A phenylalanine on one of the target's helices is the landmark of this site, with side chains from both antibody chains gathered around it. Prolines, a hydrophobic helical face and a cluster of glutamates lie nearby. The target is a DUF2249 domain-containing protein from Alphaproteobacteria, and the binder is an antibody Fv. All structures and binding effects described here are computed, and none has been measured.

Target sequence: MSSEVPGSSWQDADGLHVDTRGLHPPDPMVAILWHIGRPGQFGPITAYFDRNPIFLLPELEELGWRYEYAMCEPDGVRLILRAAT

Starting Fv: VH: EVQLVESGGGLVQPGGSLRLSCAASGFTLGWFSTNWVRQAPGKGLEWVGEIKHIFRSNTTHYAESVKGRFTISRDDSKNSLYLQMNSLKTEDTAVYYCARDDRGYDPSDEGDEDYNPWGQGTTVTVSS VL: DIVMTQTPLSLSVTPGQPASISCKSSQSLLNKFGVTALNWVLQKPGQSPQRLIYEASYRDSGVPDRFSGSGSGTDFTLKISRVEAEDVGVYYCMQSYKLLTFGQGTKLEIK

Folding the sequences together gives this model.
Amino acid sequence: MSSEVPGSSWQDADGLHVDTRGLHPPDPMVAILWHIGRPGQFGPITAYFDRNPIFLLPELEELGWRYEYAMCEPDGVRLILRAAT
Amino acid sequence: EVQLVESGGGLVQPGGSLRLSCAASGFTLGWFSTNWVRQAPGKGLEWVGEIKHIFRSNTTHYAESVKGRFTISRDDSKNSLYLQMNSLKTEDTAVYYCARDDRGYDPSDEGDEDYNPWGQGTTVTVSS
Amino acid sequence: DIVMTQTPLSLSVTPGQPASISCKSSQSLLNKFGVTALNWVLQKPGQSPQRLIYEASYRDSGVPDRFSGSGSGTDFTLKISRVEAEDVGVYYCMQSYKLLTFGQGTKLEIK
């Protein structure tokens, strides 16, 4: 895994945050898939998008990850991602 | 710039073996699923097989016509995909393409007008 | 396997006239997230394939707006509002719902 993964991330009491806003495709997808694929990562992950990532959602489900919307506004969408138990 | 370049095609006798390569540049190959697709002379496109990205454990799947004879692998250190073809038959004669699987990807944001997830192809001829 | 059926298998079109290609799948390509996994691919003479349309109706970057895709579920259409000489080639529908499968192709020619 490369440290060159797109976007930015940080950790706080709510877990990992992954910000994909301002990235061009396919980088939002790459950022999310890279983070959820890290060993020991089960969420919660707060993911920030410029738009609803409807093409990514089937990939998340195939990987056994669930999502819920935390915010859905004209200028951004925020999802909470968790590995299925 | 995203590019896929196939190589390793050639003339081989029935029953022979050949290994095709697909070199990727402009992206990390292991972060995407990748497909092999072939086209026999004068025919349409036919799916050959796939390798899933590393987050799906690099699982492979094959068309029934090649299962047991063809093997897909990926070398992350070379950012390259391989198709090992064994026990070749005349019906395996085709141009072979690798193609990045863009599922999970939304190109509506904008993108390179020259972007094409398909390589240029490499020709395999199986003939006595 | 999901079977993809294209009609017609060939078209001969006068320049400037419209063209329409039908593609039918043996099962629905609409997933529960609202994504329809139907793509249109063009192979121009002597070239590798290139994607024109994804998710049934969205044009790839750089694809002229005379190309439009429509349809849902199992029935899909690619339309070219005014055919140009550069549009010559073979058009394939391709499903990406599961393991990839292709239609037979539709050869577009200028008459």
């Amino acid at each position: 895994m490369s440290s060159e993964v797109p976007g930015s991330s940080w950790q706080d009491a709510d877990g990992l945050h992954v910000d994909t806003r301002g990235l061009h495709p396919p980088d939002p997808m790459v950022a999310i898939l890279w983070h959820i694929g890290r060993p020991g990562q089960f969420g919660p992950i707060t993911a920030y998008f410029d738009r609803n990532p409807i093409f990514l959602l089937p990939e998340l489900e195939e990987l056994g990850w669930r999502y819920e919307y935390a915010m859905c506004e004209p200028d951004g969408v925020r999802l909470i991602l968790r590995a299925a138990t | 710039e995203v590019q896929l370049v196939e190589s390793g095609g050639g003339l081989v006798q029935p029953g022979g073996s050949l290994r095709l390569s697909c070199a990727a540049s402009g992206f990390t190959l292991g972060w995407f699923s990748t497909n092999w697709v072939r086209q026999a002379p004068g025919k349409g496109l036919e799916w050959v097989g796939e390798i899933k990205h590393i987050f799906r454990s690099n699982t492979t799947h094959y068309a029934e016509s090649v299962k047991g004879r063809f093997t897909i692998s990926r070398d992350d250190s070379k950012n390259s995909l391989y198709l090992q073809m064994n026990s070749l038959k005349t019906e395996d004669t085709a141009v072979y393409y690798c193609a990045r699987d863009d599922r999970g990807y939304d190109p509506s944001d904008e993108g390179d007008e020259d972007y094409n997830p398909w390589g240029q192809g490499t020709t395999v001829t199986v003939s006595s | 396997d999901i079977v993809m059926t294209q009609t017609p298998l060939s078209l001969s079109v006068t320049p400037g006239q419209p063209a329409s290609i039908s593609c039918k799948s043996s099962q629905s390509l609409l997933n529960k997230f609202g994504v329809t996994a139907l793509n249109w691919v063009l192979q121009k003479p002597g070239q590798s394939p290139q994607r024109l349309i994804y998710e049934a109706s969205y044009r790839d970057s750089g694809v002229p707006d005379r190309f439009s895709g429509s349809g849902s579920g199992t029935d899909f259409t690619l339309k070219i509002s005014r055919v140009e000489a550069e549009d010559v080639g073979v058009y394939y529908c391709m499903q990406s719902y599961k393991l990839l499968t292709f239609g037979q192709g539709t050869k577009l020619e200028i008459k």

Binder residues carry the prefix HC (heavy chain) or LC (light chain), and unprefixed residues belong to the target. Numbering runs sequentially along each chain and follows no antibody scheme.

At the start, target Phe55 is surrounded by HC Asp106, LC Val35, LC Tyr54, LC Glu55 and LC Tyr58. The aromatic rings of HC Trp31, HC Phe32, HC Phe55 and HC Tyr105 cover the target from Pro25 to Trp34. Salt bridges join HC Arg56 to Glu62, HC Asp109 to Arg51 and LC Lys32 to Glu61. Each variant is made from, and compared with, the best design so far, called the parent.

Proline in place of HC Ser108, in CDR-H3, is predicted to be beneficial. The serine has no lasting contact, and the proline only grazes target Pro25. Nearby, HC Tyr105 trades Pro25 for Val30, and HC Asp109 gains a hydrogen bond to His24. Proline restricts the backbone, so it may act by shaping the loop. The edit is carried forward.

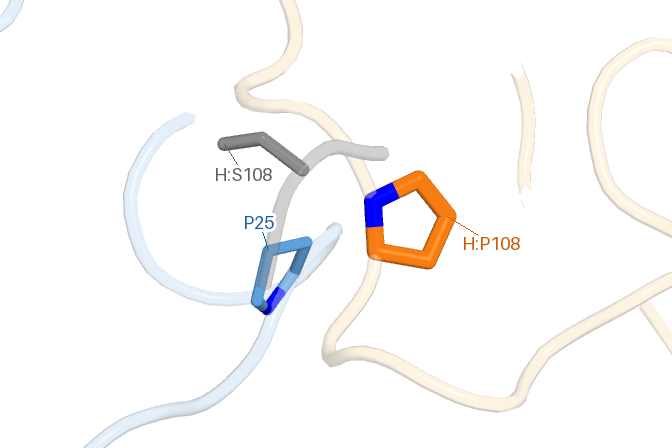
Proline in place of HC Ser108 beside target Pro25, with the old side chain gray, the new one orange and the target blue. The close-ups each come from a single predicted structure, whose polar contacts are dashed; the text goes by what most predictions agree on, which may be fewer bonds.

Lysine in place of HC Tyr105, leucine in place of HC Asp106 and valine in place of LC Asp60 are together predicted to impair binding severely. No reliable bound arrangement emerges. In the parent, the tyrosine lies against target Pro26, Met29 and Val30, while the two aspartates touch little or nothing. The lost ring is thus a plausible cause, though it is not isolated here.

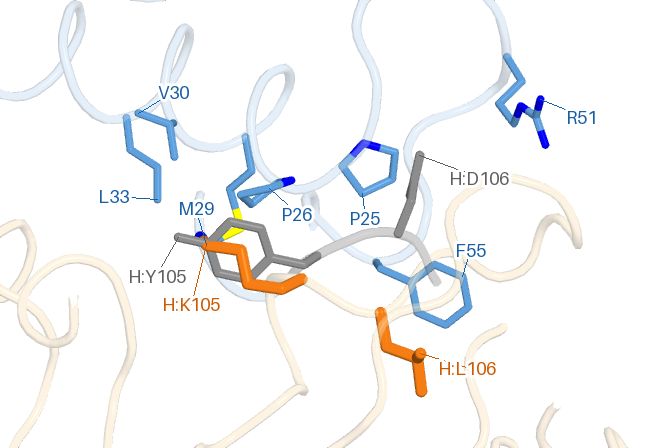
Lysine at HC 105 and leucine at HC 106, overlaid on the parent's pose near target Pro25, Pro26, Met29 and Val30.

With glycine in place of HC Ser57, leucine in place of HC Asp106 and glutamine in place of HC Pro107, the modelled interface improves. The glutamine keeps the proline's contact with target Phe55, adds Pro53 and hydrogen-bonds to the backbone of Ile54 and Phe55. The leucine rests on Pro25, which the aspartate only brushed, and HC 57 stays out of contact. The pose shifts, and HC Arg103 forms salt bridges with Glu59 and Glu62 as HC His53 releases Glu59. The credit cannot be divided, and all three edits enter the parent.

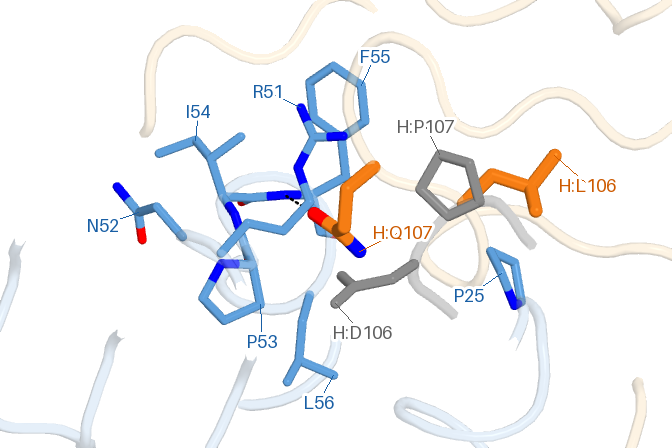
Glutamine at HC 107 and leucine at HC 106, with target Pro25, Pro53, Ile54 and Phe55.

Leucine in place of HC Gly104 is predicted to be deleterious. The glycine sits close to target Met29, Phe55, Leu56 and Glu59. The leucine presses against Glu59, and HC Arg103 loses both salt bridges, which suggests that hydrophobic bulk here displaces a useful charge pairing. The parent keeps its glycine.

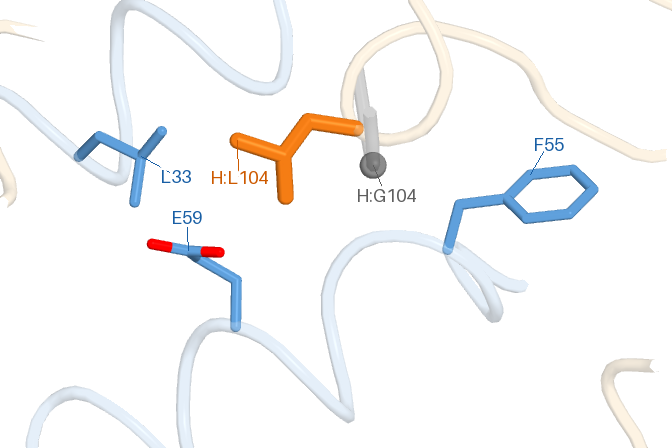
Leucine in place of HC Gly104, with target Leu33, Phe55 and Glu59.

The next variant has serine in place of HC Pro108, glutamate in place of HC Asp109 and tyrosine in place of LC Phe33, and the modelled interface deteriorates sharply. It has no dependable pose. The parent's proline now lies on target Ile54 and Phe55, with a backbone hydrogen bond to Arg51, which the aspartate only skims. LC Phe33, in CDR-L1, fits against Leu57, Pro58, Glu61 and Tyr67. Undoing the proline may loosen CDR-H3, but either other edit could contribute.

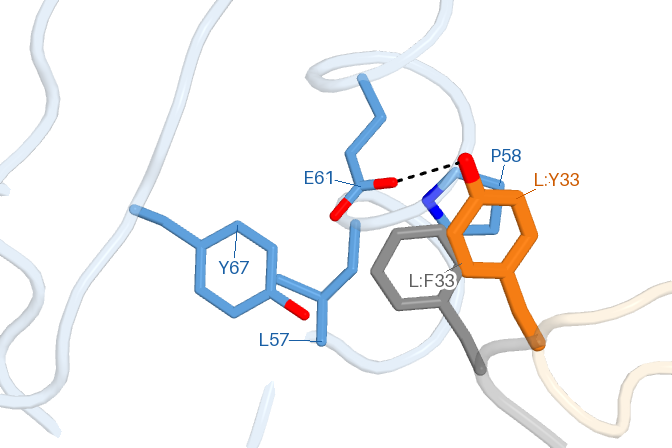
Tyrosine in place of LC Phe33, with target Leu57, Pro58, Glu61 and Tyr67.

Combining tyrosine in place of HC Phe55, leucine in place of HC Pro108 and threonine in place of LC Tyr58 is predicted to be strongly deleterious. The Fv cannot be placed with confidence. Three packing positions change at once: HC Phe55 normally covers target Leu33 and Trp34, and the other two flank target Phe55. Their separate costs are unknown.

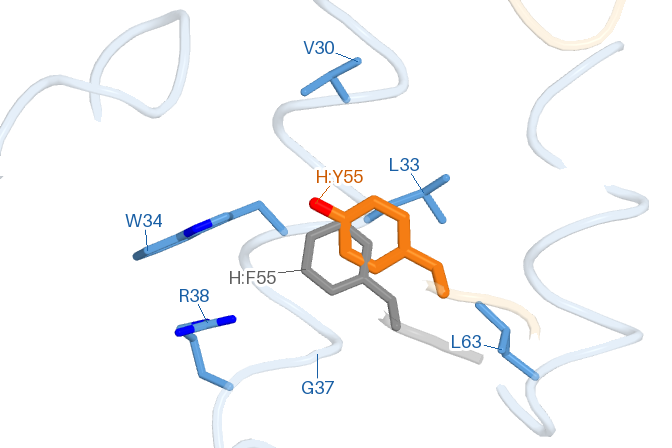
Tyrosine in place of HC Phe55, with target Val30, Leu33, Trp34 and Leu63.

On its own, lysine in place of HC Tyr105 is predicted to impair binding. The tyrosine spans target Pro26, Met29, Val30 and Leu33, whereas the lysine lies against Pro25 and Phe55. HC Arg103 also loses its bridge to Glu62. A flexible, charged chain seems a poor substitute for a broad ring on this nonpolar face.

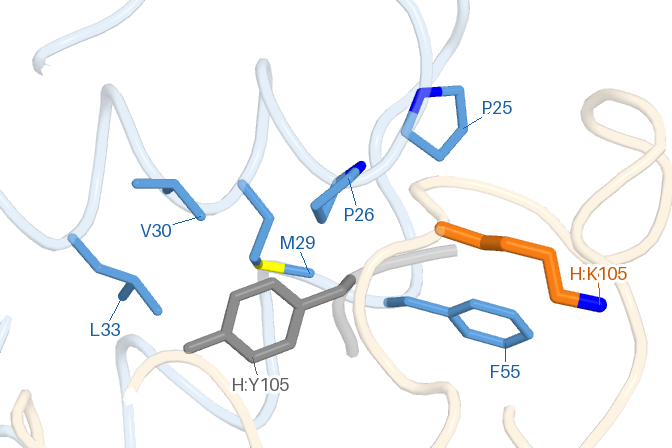
Lysine in place of HC Tyr105, with target Pro25, Pro26, Met29, Val30, Leu33 and Phe55.

The variant with tryptophan in place of HC Arg56, glutamate in place of HC Pro108 and tyrosine in place of LC Phe33 is predicted to be highly deleterious. With no trustworthy complex, only the parent offers clues. Tryptophan cannot reproduce the arginine's salt bridge to target Glu62, and glutamate brings a charge to where proline meets the nonpolar Ile54 and Phe55. The effect of the added hydroxyl at LC 33 remains unresolved.

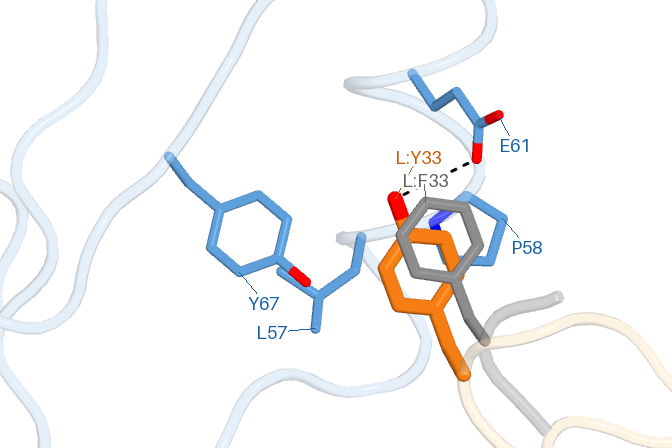
Target Leu57, Pro58, Glu61 and Tyr67 around tyrosine in place of LC Phe33.

With threonine in place of HC Phe32, arginine in place of HC His53 and threonine in place of HC Arg103, the modelled interface deteriorates greatly. Its geometry is too uncertain to read. The edits remove a ring from target Pro26 and Val30 and a positive charge from Glu59 and Glu62, and either loss could matter. The histidine has only a faint contact with Leu33 to lose.

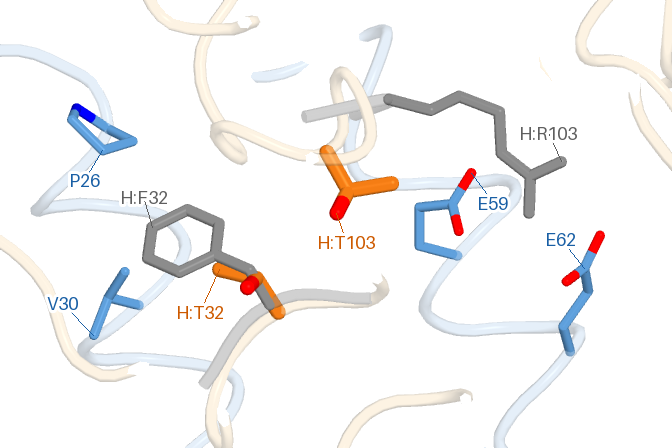
Threonines at HC 32 and HC 103, overlaid on the parent's pose with target Pro26, Val30, Glu59 and Glu62.

Serine in place of HC Phe55, lysine in place of HC Arg103 and methionine in place of HC Gln107 are jointly predicted to impair binding severely. The serine scarcely reaches target Leu33 and loses Trp34, and the lysine pairs with Glu59 but not Glu62. The methionine lies against Arg51, without the glutamine's hydrogen bonds. HC Tyr105 also leaves Pro26, Met29 and Val30, so the damage appears widely spread.

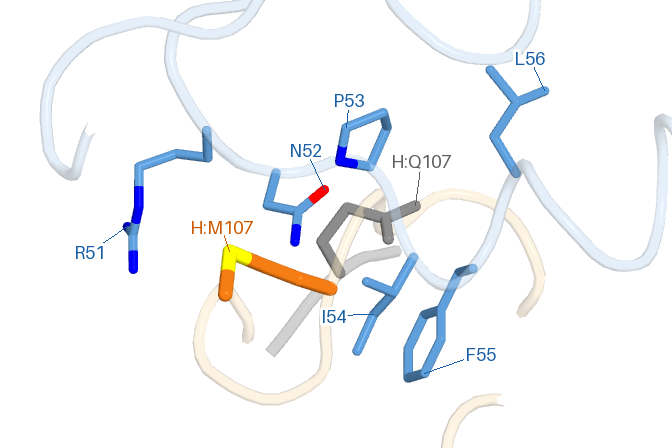
Methionine in place of HC Gln107, with the target stretch from Arg51 to Leu56.

Valine in place of HC Gln107, as a single edit, is predicted to be strongly deleterious. No convincing pose is found. Valine's side chain cannot hydrogen-bond to the backbone of target Ile54 and Phe55, and it is probably too short to compensate through packing.

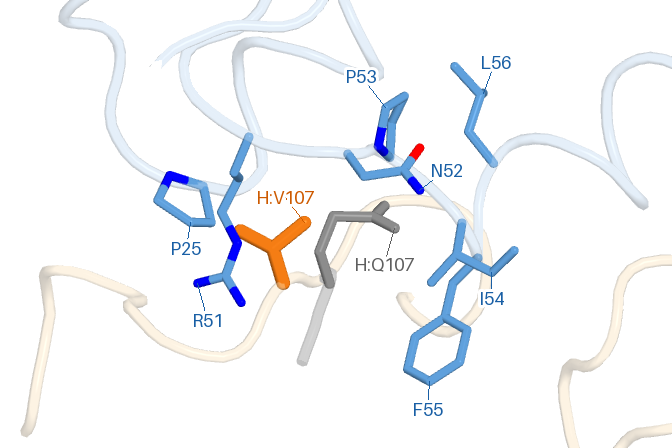
Valine in place of HC Gln107, overlaid on the parent's pose near target Pro53, Ile54 and Phe55.

Arginine in place of HC Leu106, tyrosine in place of HC Gln107 and glutamine in place of LC Leu30 are together predicted to improve binding. The tyrosine gives up the old hydrogen bonds but nestles among target Pro25, Pro28, Met29, Phe49, Arg51, Asn52 and Pro53, a proline-rich pocket that should suit an aromatic ring. The arginine exchanges the leucine's packing on Pro25 for light contact with Pro25, Met29 and Phe55. LC 30 has no stable contact before or after. The gain belongs to the set, and all three edits are kept.

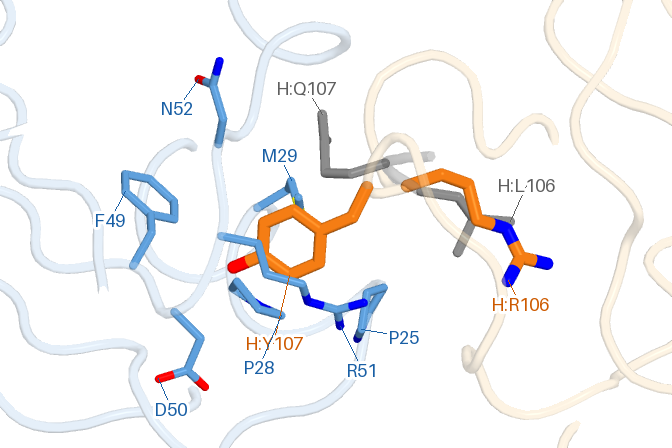
Tyrosine at HC 107 and arginine at HC 106, with target Pro25, Pro28, Met29, Phe49 and Arg51.

With leucine in place of HC Phe55, threonine in place of HC Tyr107 and aspartate in place of LC Asn31, the modelled interface deteriorates sharply. The threonine only skims target Arg51, Asn52 and Phe55. The leucine keeps Leu33 and reaches Gly37 and Leu63 but loses Trp34, while LC 31 grazes Pro58 either way. Losing the two rings is the likeliest explanation.

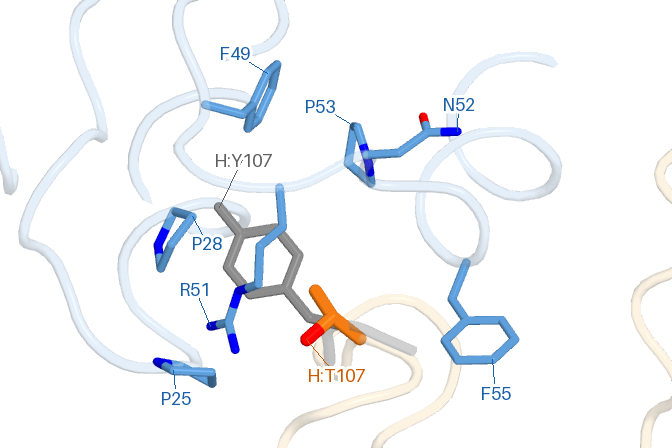
Threonine in place of HC Tyr107, with target Pro25, Pro28, Phe49, Arg51 and Pro53.

In the current parent, lysine in place of HC Tyr105 is predicted to impair binding severely. Packing along the hydrophobic helix shrinks to a glancing contact with target Pro25. The pose shifts and HC Tyr107 loses Pro25 and Phe49, suggesting that one tyrosine helps seat the other.

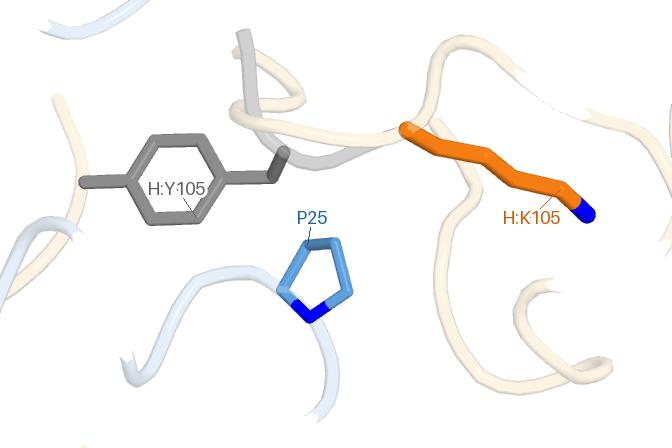
Lysine in place of HC Tyr105 beside target Pro25, with the parent overlaid on the variant's pose.

Valine in place of HC Tyr105, aspartate in place of LC Lys32 and leucine in place of LC Tyr58 are predicted to be deleterious as a group. The valine holds target Pro26 and Met29 but misses Val30 and Leu33. The charge reversal removes the salt bridge to Glu61, while the leucine still meets Phe55. The setback is smaller than with lysine at HC 105 in this parent, perhaps because valine preserves some nonpolar cover.

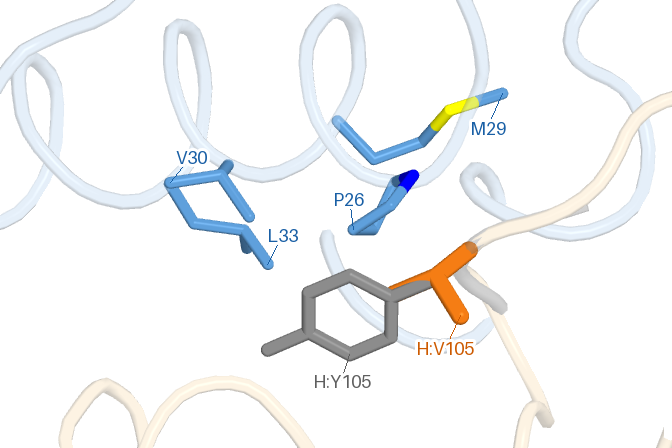
Valine in place of HC Tyr105, with target Pro26, Met29, Val30 and Leu33.

Leucine in place of HC Arg106 is predicted to be strongly deleterious. Its own contacts do not explain this: where the arginine touches lightly, the leucine packs against target Pro28, Met29, Phe49 and Pro53 and makes backbone hydrogen bonds with Ile54 and Phe55. However, that pocket belongs to HC Tyr107 in the parent, and HC Tyr105 now slides from Pro26 and Met29 to Pro25 and Phe55. Leucine was acceptable beside HC Gln107, so it may compete with a neighbouring tyrosine and pull the loop out of register. The arginine stays.

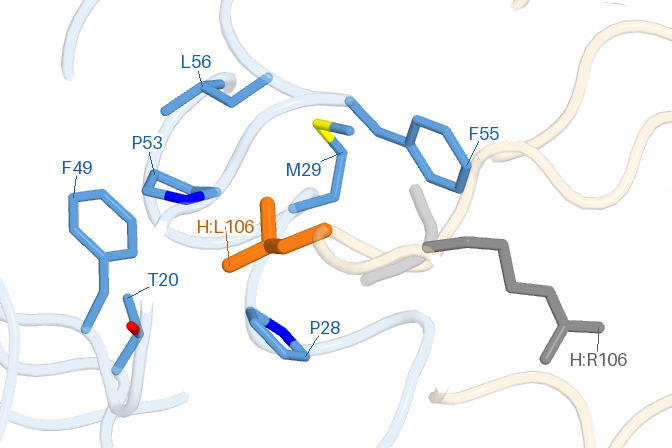
Leucine in place of HC Arg106, with target Pro28, Met29, Phe49, Pro53 and Phe55.

The best design overall carries HC Gly57, HC Arg106, HC Tyr107, HC Pro108 and LC Gln30. Together these edits are predicted to improve binding greatly over the start, with moderate confidence in the modelled interface.

Final Fv: VH: EVQLVESGGGLVQPGGSLRLSCAASGFTLGWFSTNWVRQAPGKGLEWVGEIKHIFRGNTTHYAESVKGRFTISRDDSKNSLYLQMNSLKTEDTAVYYCARDDRGYRYPDEGDEDYNPWGQGTTVTVSS VL: DIVMTQTPLSLSVTPGQPASISCKSSQSLQNKFGVTALNWVLQKPGQSPQRLIYEASYRDSGVPDRFSGSGSGTDFTLKISRVEAEDVGVYYCMQSYKLLTFGQGTKLEIK

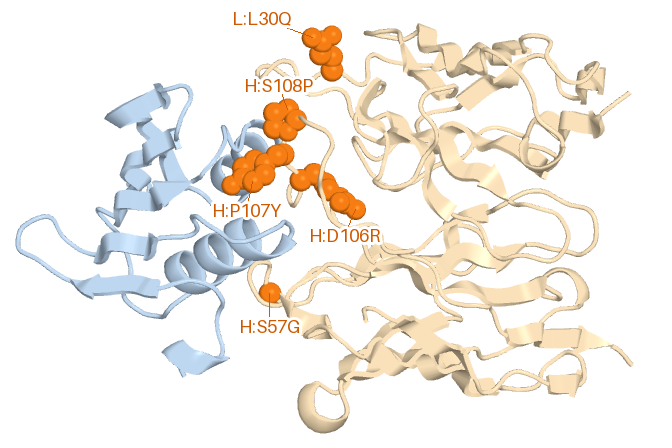
The whole final complex, with the target pale blue, the binder pale orange and side chains that differ from the start as orange spheres.

Against this target, the predictions favor a CDR-H3 with two aromatic anchors: HC Tyr105 across Pro26, Met29, Val30 and Leu33, and HC Tyr107 in the pocket lined by Pro28, Phe49 and Pro53. They prefer arginine to leucine between those tyrosines, with a small glycine at HC 104 and a rigid proline at HC 108, which joins LC Val35 and LC Tyr58 around target Phe55.

The favored design also keeps rings at HC 31, HC 32, HC 55 and LC 33 on largely nonpolar surfaces, positive charges at HC 56 and LC 32 facing Glu62 and Glu61, and an acid at HC 109 facing Arg51. Support for these is less direct, coming from contacts and combined edits. The predictions argue against lysine at HC 105, short branched side chains at HC 107, bulk at HC 104, and new hydrophobic contacts that come at the cost of displacing an existing anchor.